Nanobody design against a hemoglobin-like protein from Pseudomonadota

Target, a hemoglobin-like protein (possibly a single domain): MTDADTETPNPERTPYAIVGGEAVVRKLVDTFYDQMDEDPDFFGIRKLHPPSLATSREKLYMFLTGWLGGPPLYTAEFGHPRLRARHLPFAIGEAERDQWMTCMTQAMEVVGIPPEMRTQLEASFANTADWMRNKDG

Starting nanobody: EVQLVESGGGLVQAGESLRLSCAASGSSLPFNFMGWYRQPPGKQREGVAAILANGFLDYAESVKGRFAISKANAKNTVYLQMNSLRPEDTAVYYCKVAPGFRTYWGQGTQVTVSS

Computed backbone of the complex, before any changes:
């Protein structure tokens, strides 16, 4: 391998590939929503979702796959995610941001994402989650 | 430590343009987040435009099509091009960057749009 090879994107170096690809991302999303649905500590974000989480599971799987450097499933199906605009109808403050982050952090630990990768992803997710806040509190 | 300096604010008339700059210093920068927020008079601070960790650009609906966020890595600078300004765009504009978990805010630059 030469230094010239590092100028071309390598799918094997993406967080998507490192965590285990489709199977792990699917398990992460399902674990995340199972926790949100079952644990009353996450009621603040659970109540923002419809009674069925089926569509939410599929959309988050598609979005995270592309977010982590995998196939751009969400944008291929739905176009621009418009993250802030799509979350504007919901009251999302510091409490909802924190619940989302705790839920995701626990899910990453349950599915066995390695600690160093978890730390990297948590910083990325935290900044994105904070971007979606639309109220104080 | 990262320090941020915003510039480019001022008083303009409706329909005009401004470009805000946010120069970062203190260390080399891969950023998980770079963004602009604004605080209108008497209101909460709100997000305006962001470059997210995956390089994705996202905008508040009220500015989409009029504002454009960009960066110049060689200058460690993030920009906000604001076109077709309206009086409701009047606010103090803040730059925010996050190299990791720690976030850094600029001091703010006033933008005032008169009718």
């Amino acid at each position: 391998m030469t230094d010239a090879d590092t100028e071309t994107p390598n799918p094997e170096r993406t967080p998507y590939a490192i965590v285990g690809g489709e199977a792990v991302v699917r398990k992460l999303v399902d674990t995340f929503y199972d926790q949100m649905d079952e644990d009353p500590d996450f009621f603040g974000i659970r109540k923002l979702h419809p009674p069925s989480l089926a569509t939410s599971r599929e959309k988050l799987y598609m979005f995270l796959t592309g977010w982590l450097g995998g196939p751009p499933l969400y944008t291929a199906e739905f176009g621009h995610p418009r993250l802030r605009a799509r979350h504007l109808p919901f009251a999302i403050g510091e409490a909802e941001r924190d619940q989302w982050m705790t839920c995701m952090t626990q899910a990453m630990e349950v599915v066995g994402i390695p600690p160093e990768m978890r730390t990297q992803l948590e910083a990325s997710f935290a900044n994105t989650a904070d971007w979606m806040r639309n109220k104080d509190g | 430590e990262v320090q941020l300096v915003e510039s480019g604010g001022g008083l303009v008339q409706a329909g005009e343009s401004l470009r805000l700059s946010c120069a970062a210093s203190g260390s080399s920068l891969p950023f998980n987040f770079m963004g602009w927020y604004r605080q209108p008079p008497g209101k909460q601070r709100e997000g305006v435009a962001a470059i997210l960790a995956n390089g994705f650009l996202d905008y508040a609906e009220s500015v989409k099509g009029r504002f454009a966020i960009s960066k110049a890595n060689a200058k460690n600078t993030v920009y906000l091009q604001m076109n077709s300004l309206r009086p409701e765009d009047t606010a103090v504009y803040y730059c925010k960057v996050a190299p990791g978990f720690r976030t850094y805010w600029g001091q703010g630059t006033q933008v005032t749009v008169s009718s």

The site was mostly helical, taking in target W67 and the stretch from A123 to W131, with loop residues H80, P81 and L83 alongside. The nanobody's CDR2 covered target W67, P81 and W131, while CDR3 lay near A123 and formed a salt bridge from K96 to target D130. Numbering is sequential along each chain, without an antibody scheme, and all mutations are in the nanobody. Every structure and binding outcome here was computed rather than measured.

Round 1. S28N+N54G+F56L+A98G was made on the starting design, the first incumbent. S28 had no stable contact, N54 packed against target W67, F56 rested on P81, and A98 grazed N127. The predicted interaction with the target suffered. No reliable pose emerged, so the loss could not be traced to particular contacts.

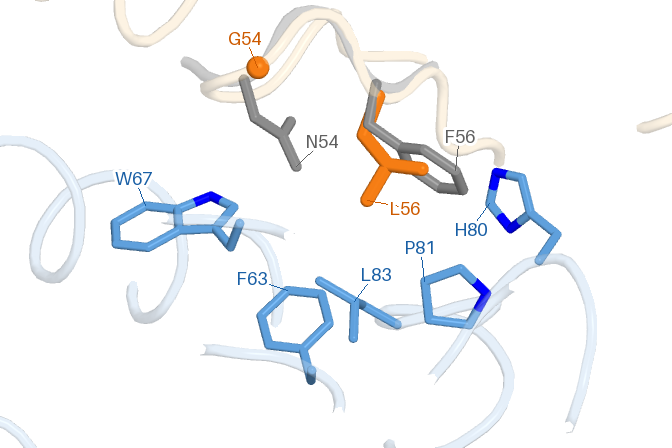
F56L and N54G near target F63, W67, H80, P81 and L83, with old side chains in gray, new ones in orange and target residues in blue. These views use one predicted model apiece and draw its polar contacts as dashes; the text counts only contacts that most of the models share.

Round 2. A53W+F101Y enlarged A53, which touched target W67, and added a hydroxyl to F101, which lay on target E122, A123 and A126. Relative to the incumbent, the pair seemed to disfavor modelled complex formation. The pose was uncertain, leaving crowding by the tryptophan as only a guess.

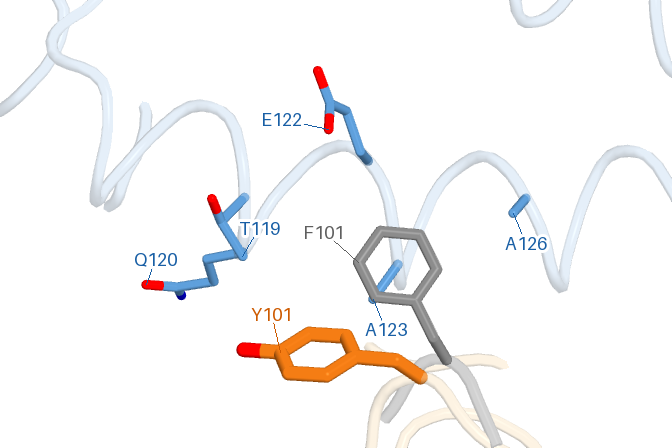
F101Y laid onto the earlier design's pose, near target E122, A123 and A126.

Round 3. N32S+F33Y+A53S+N54D altered both CDR1 and CDR2. N32 had brushed target A123, S124 and N127, F33 had packed against N127 and W131, and A53 and N54 against W67. The variant was predicted to bind much worse and had no dependable pose. Extra polarity beside the target's tryptophans may have been costly.

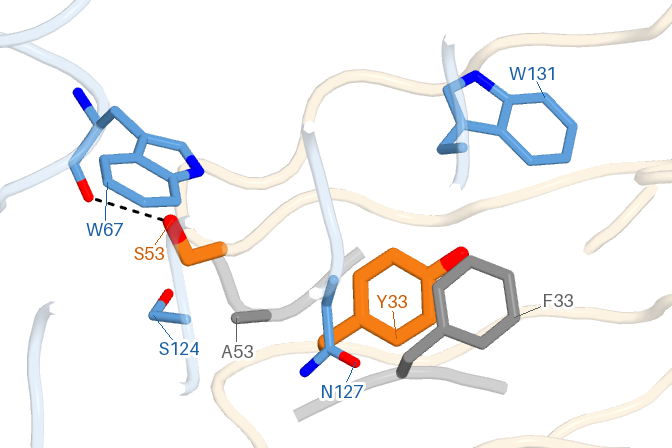
A53S and F33Y near target W67, S124, N127 and W131.

Round 4. A53S+N54M+D58V+Y59Q changed two neighbors of target W67, along with D58 and Y59. D58 had hydrogen-bonded to target W131 and the backbone of L83 and R84, while Y59 only skimmed R84. The computed interaction suffered badly. The model placed the variant with little confidence, but valine's side chain could not have kept the aspartate's hydrogen bonds.

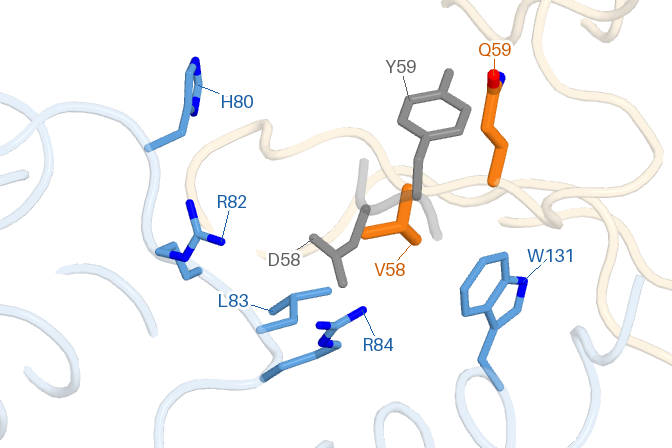
D58V and Y59Q near target R82, L83, R84 and W131.

Round 5. L29G+F56L replaced L29, which had no lasting contact, and F56, which rested on target P81. The pair was predicted to favor complex formation and became the incumbent. L56 packed against target H80, P81 and L83, although nanobody Q44 left target D136. Leucine may have fitted the loop better than a flat ring. G29 made no stable contact but could have contributed through backbone flexibility.

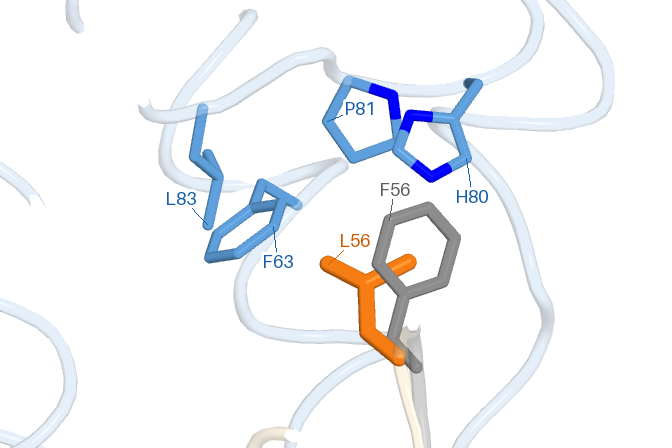
F56L near target F63, H80, P81 and L83.

Round 6. F31L+N54G changed F31, which made no steady contact, and N54, which sat against target W67. The variant was expected to bind much worse. Neither new residue engaged the target, and nanobody N32 and A53 lost their packing on target S124. In this background, the lost contacts apparently went uncompensated.

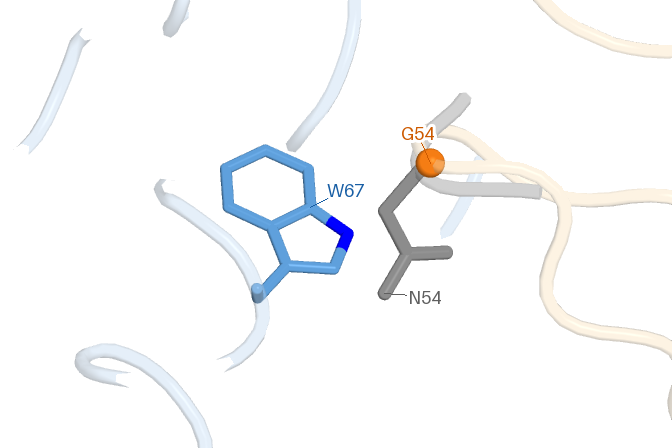
N54G near target W67.

Round 7. A53P+F101L replaced A53, then touching target W67 and S124, and F101, which spanned target E122, A123 and A126. The predicted interaction benefited, and both mutations were carried forward. P53 kept both contacts and L101 kept only A123, while nanobody N32 gained hydrogen bonds to target S124 and N127. Proline may have stiffened CDR2, though the two mutations' effects were not separated.

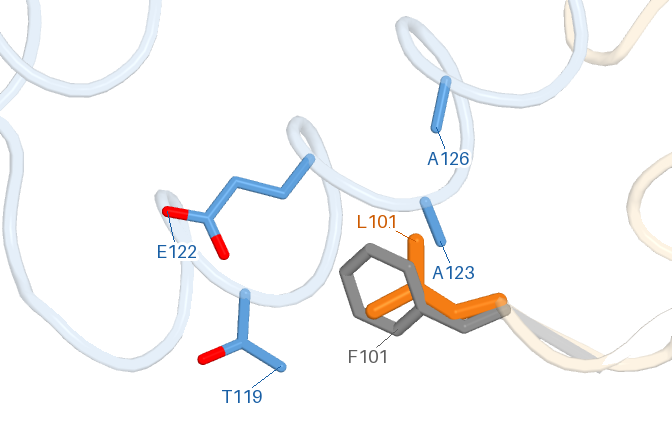
F101L near target E122, A123 and A126.

Round 8. L56V+L101Q changed the leucines lying on target H80, P81 and L83 and on target A123, respectively. In the model, this strongly disfavored complex formation. Both replacements made only glancing contact, and nanobody N32 lost its hydrogen bond to target S124. Valine was probably too short, and glutamine may have been a poor partner for an alanine methyl.

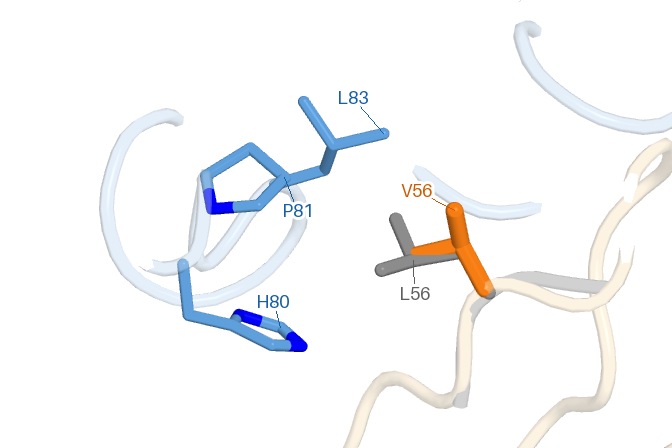
L56V near target H80, P81 and L83.

Round 9. L56I+D58S altered L56, on the target's H80–L83 loop, and D58, which bonded to that loop's backbone and to target W131. The variant was predicted to bind worse. The pose shifted, with I56 moving onto target W67 and S58 holding only W131. Nanobody L57 also lost its backbone bond to target H80. New hydrogen bonds to target G66, N134 and D136 apparently did not offset the release of the loop.

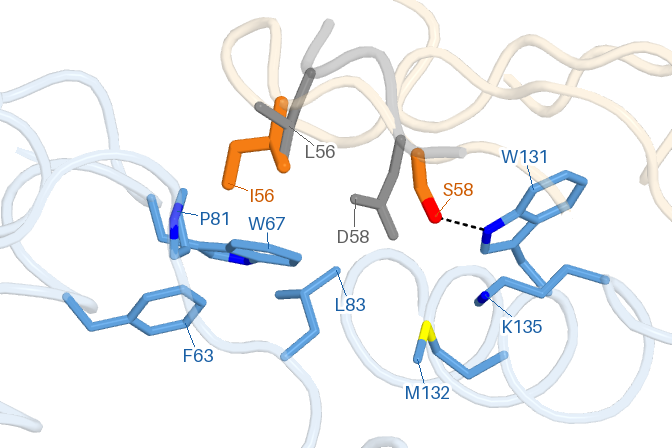
D58S and L56I near target W67, P81, L83 and W131.

Round 10. N32S+D58N changed N32, hydrogen-bonded to target S124 and N127, and D58, which bridged target L83, R84 and W131. The modelled interaction suffered greatly. In a shifted pose, S32 kept just the N127 hydrogen bond, and N58 bonded to target W131 and K135. The bond to target H80 and the salt bridge from nanobody E61 to target R82 disappeared. Since asparagine is close to aspartate in size, the missing charge may have mattered.

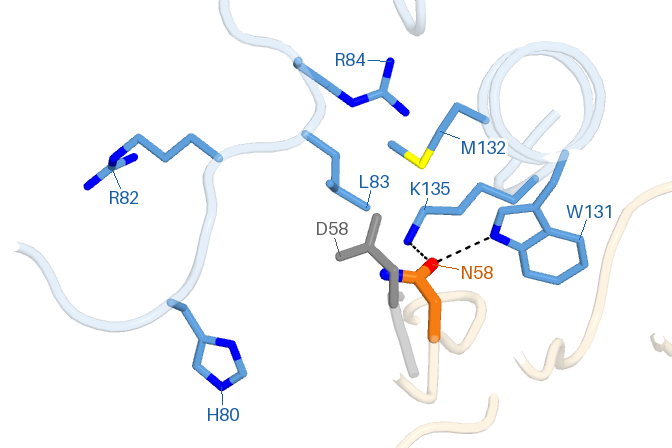
D58N near target L83, R84, W131 and K135.

Round 11. P53A+N54F+A98G+L101Y replaced P53 and N54 at target W67, A98 at the edge of N127, and L101 on A123. Relative to the incumbent, the set was computed to disfavor complex formation. F54 reached target P15, W67, L68 and L121, and Y101 hydrogen-bonded to E122, but nanobody L52 left target W67 and L56 left H80. The added contacts may have come at the expense of CDR2's fit.

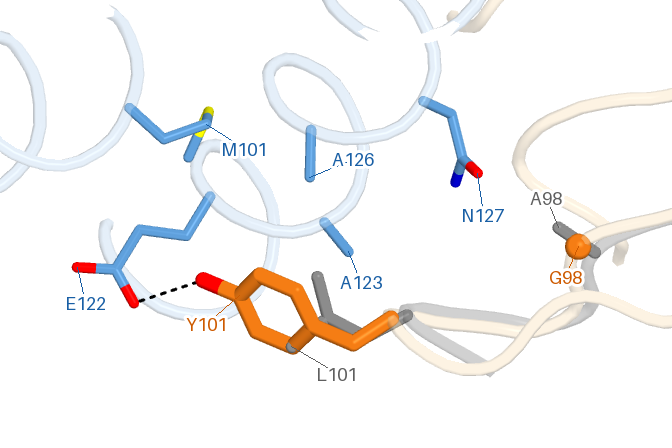
L101Y and A98G near target E122, A123, A126 and N127.

Round 12. L56Q+L57F changed L56, packed on target H80, P81 and L83, and L57, whose backbone bonded to target H80. The variant was predicted to bind far worse. F57 preserved the backbone bond, whereas Q56 touched only target P81. A polar amide probably suited this largely nonpolar patch poorly, although it was not tested alone.

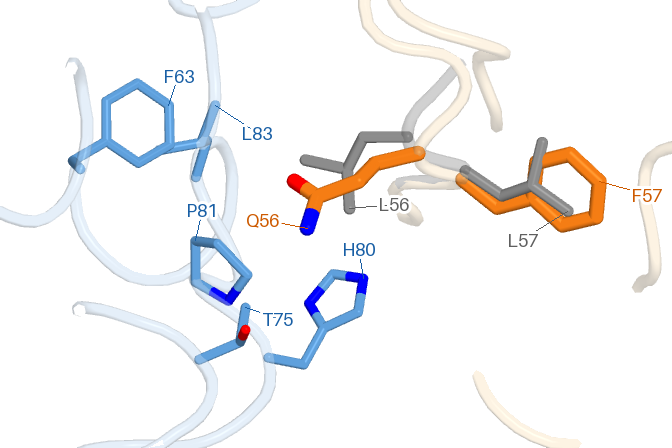
L56Q and L57F near target H80, P81 and L83.

Round 13. P53A+N54R+A98G+L101F revisited P53 and N54 on target W67, A98 near N127, and L101 on A123. The expected interaction suffered heavily. R54 lay against target W67 and G69, and F101 hardly reached A123. Nanobody N32 and G100 lost hydrogen bonds to target S124 and N127, and L52 left W67. These losses may have outweighed new contacts from nanobody Q44 to target K135 and D136.

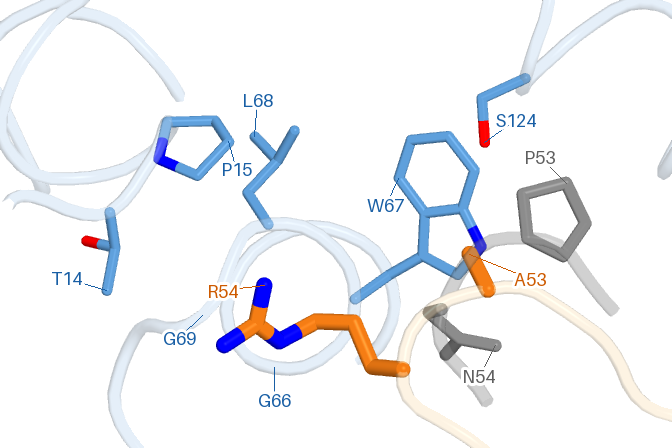
N54R and P53A near target W67, G69 and S124.

Round 14. N54W+G100T enlarged N54, beside target W67, and G100, whose backbone bonded to target N127. The pair was predicted to disfavor complex formation strongly. T100 kept that bond, and W54 spread over target P15, W67, L68 and S124. As with phenylalanine and arginine at 54, nanobody L52 lost target W67, suggesting that bulk here disturbed neighboring packing.

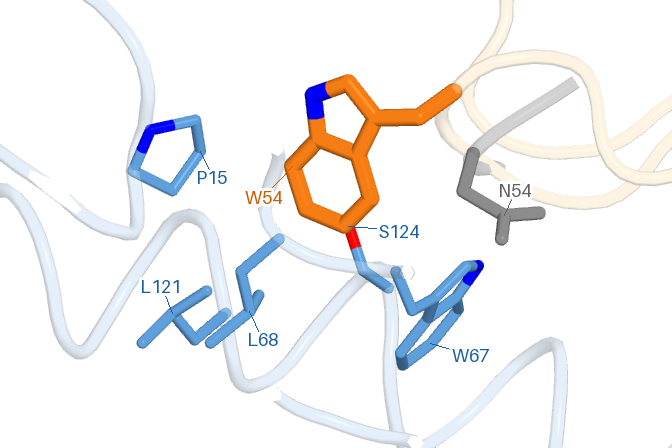
N54W near target P15, W67, L68 and S124.

Round 15. S28T+F31L+F33I+N54G replaced S28 and F31, neither in steady contact, F33 on target N127 and W131, and N54 on target W67. The variant was predicted to bind better and became the incumbent. The pose shifted: L31 packed against target P15, Q120 and L121, I33 against N127 and T128, and nanobody P30 reached target P15. G54 only grazed the target, T28 stayed clear, and N32 lost its hydrogen bonds. F31L+N54G had fared badly in round 6, so its effect apparently depended on context, perhaps on the smaller I33 or the mutations from round 7.

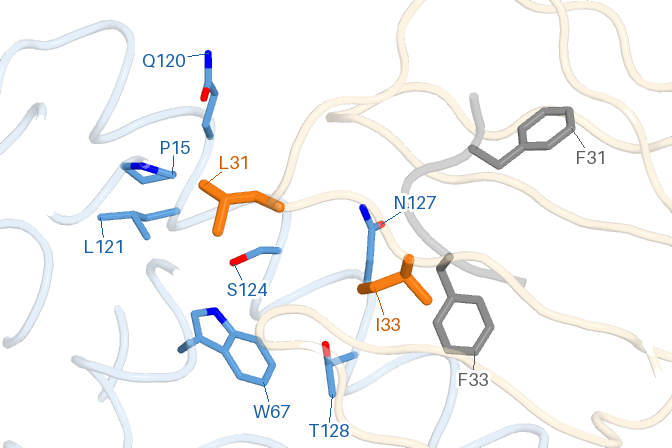
F33I and F31L near target P15, Q120, L121, N127 and T128.

Round 16. A50T+G100P changed A50, on target W131, and G100, backbone-bonded to target N127. The computed interaction was essentially unaffected, and the incumbent stayed. T50 still touched target W131, while P100 traded the hydrogen bond for packing on Q120. Nanobody L31 gained target S124 and A98 lost N127, so the exchanges may have cancelled out.

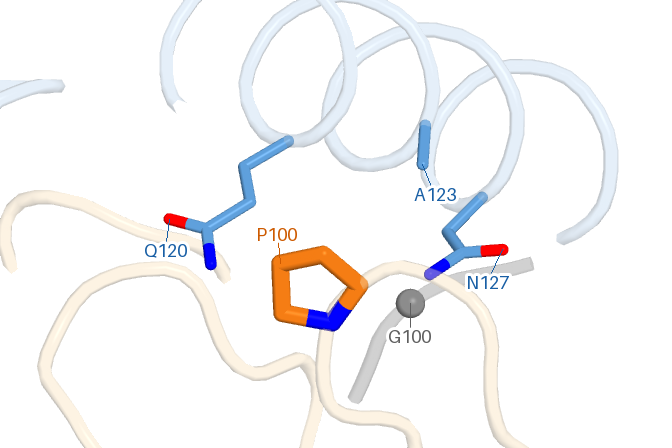
G100P near target Q120, A123 and N127.

The best design was the round 15 variant, carrying S28T+L29G+F31L+F33I+A53P+N54G+F56L+F101L. It had a confidently modelled interface and was predicted to bind far better than the start.

Final nanobody: EVQLVESGGGLVQAGESLRLSCAASGSTGPLNIMGWYRQPPGKQREGVAAILPGGLLDYAESVKGRFAISKANAKNTVYLQMNSLRPEDTAVYYCKVAPGLRTYWGQGTQVTVSS

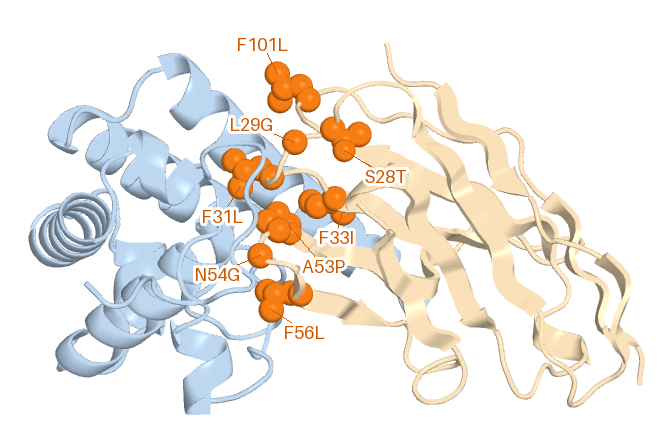
The whole final complex, with the target in pale blue, the nanobody in pale orange and side chains that differ from the start as orange spheres.

The predictions favored moderately sized nonpolar side chains on this target, though mutations were always tested in groups. In the final pose, nanobody L31 covered target P15, Q120 and L121, I33 met N127 and T128, P53 and L56 lay against W67, and L101 touched A123. Target W131 was central, surrounded by nanobody Y37, A50, L52 and D58.

Among polar contacts, the predictions favored keeping aspartate at nanobody position 58, which finally hydrogen-bonded to target W131 and paired with K135. Every variant replacing it fared worse. Nanobody K96 paired with target D130, and the backbones of G47, L57, E61 and G100 bonded to target N134, H80, D136 and N127.

The predictions disfavored variants with bulky residues at nanobody position 54, glutamine at 56 or 101, or valine or isoleucine in place of L56. Glycine at 54 was favored only in the final combination, with CDR1 packed against the target, and should not be assumed to transfer to other backgrounds.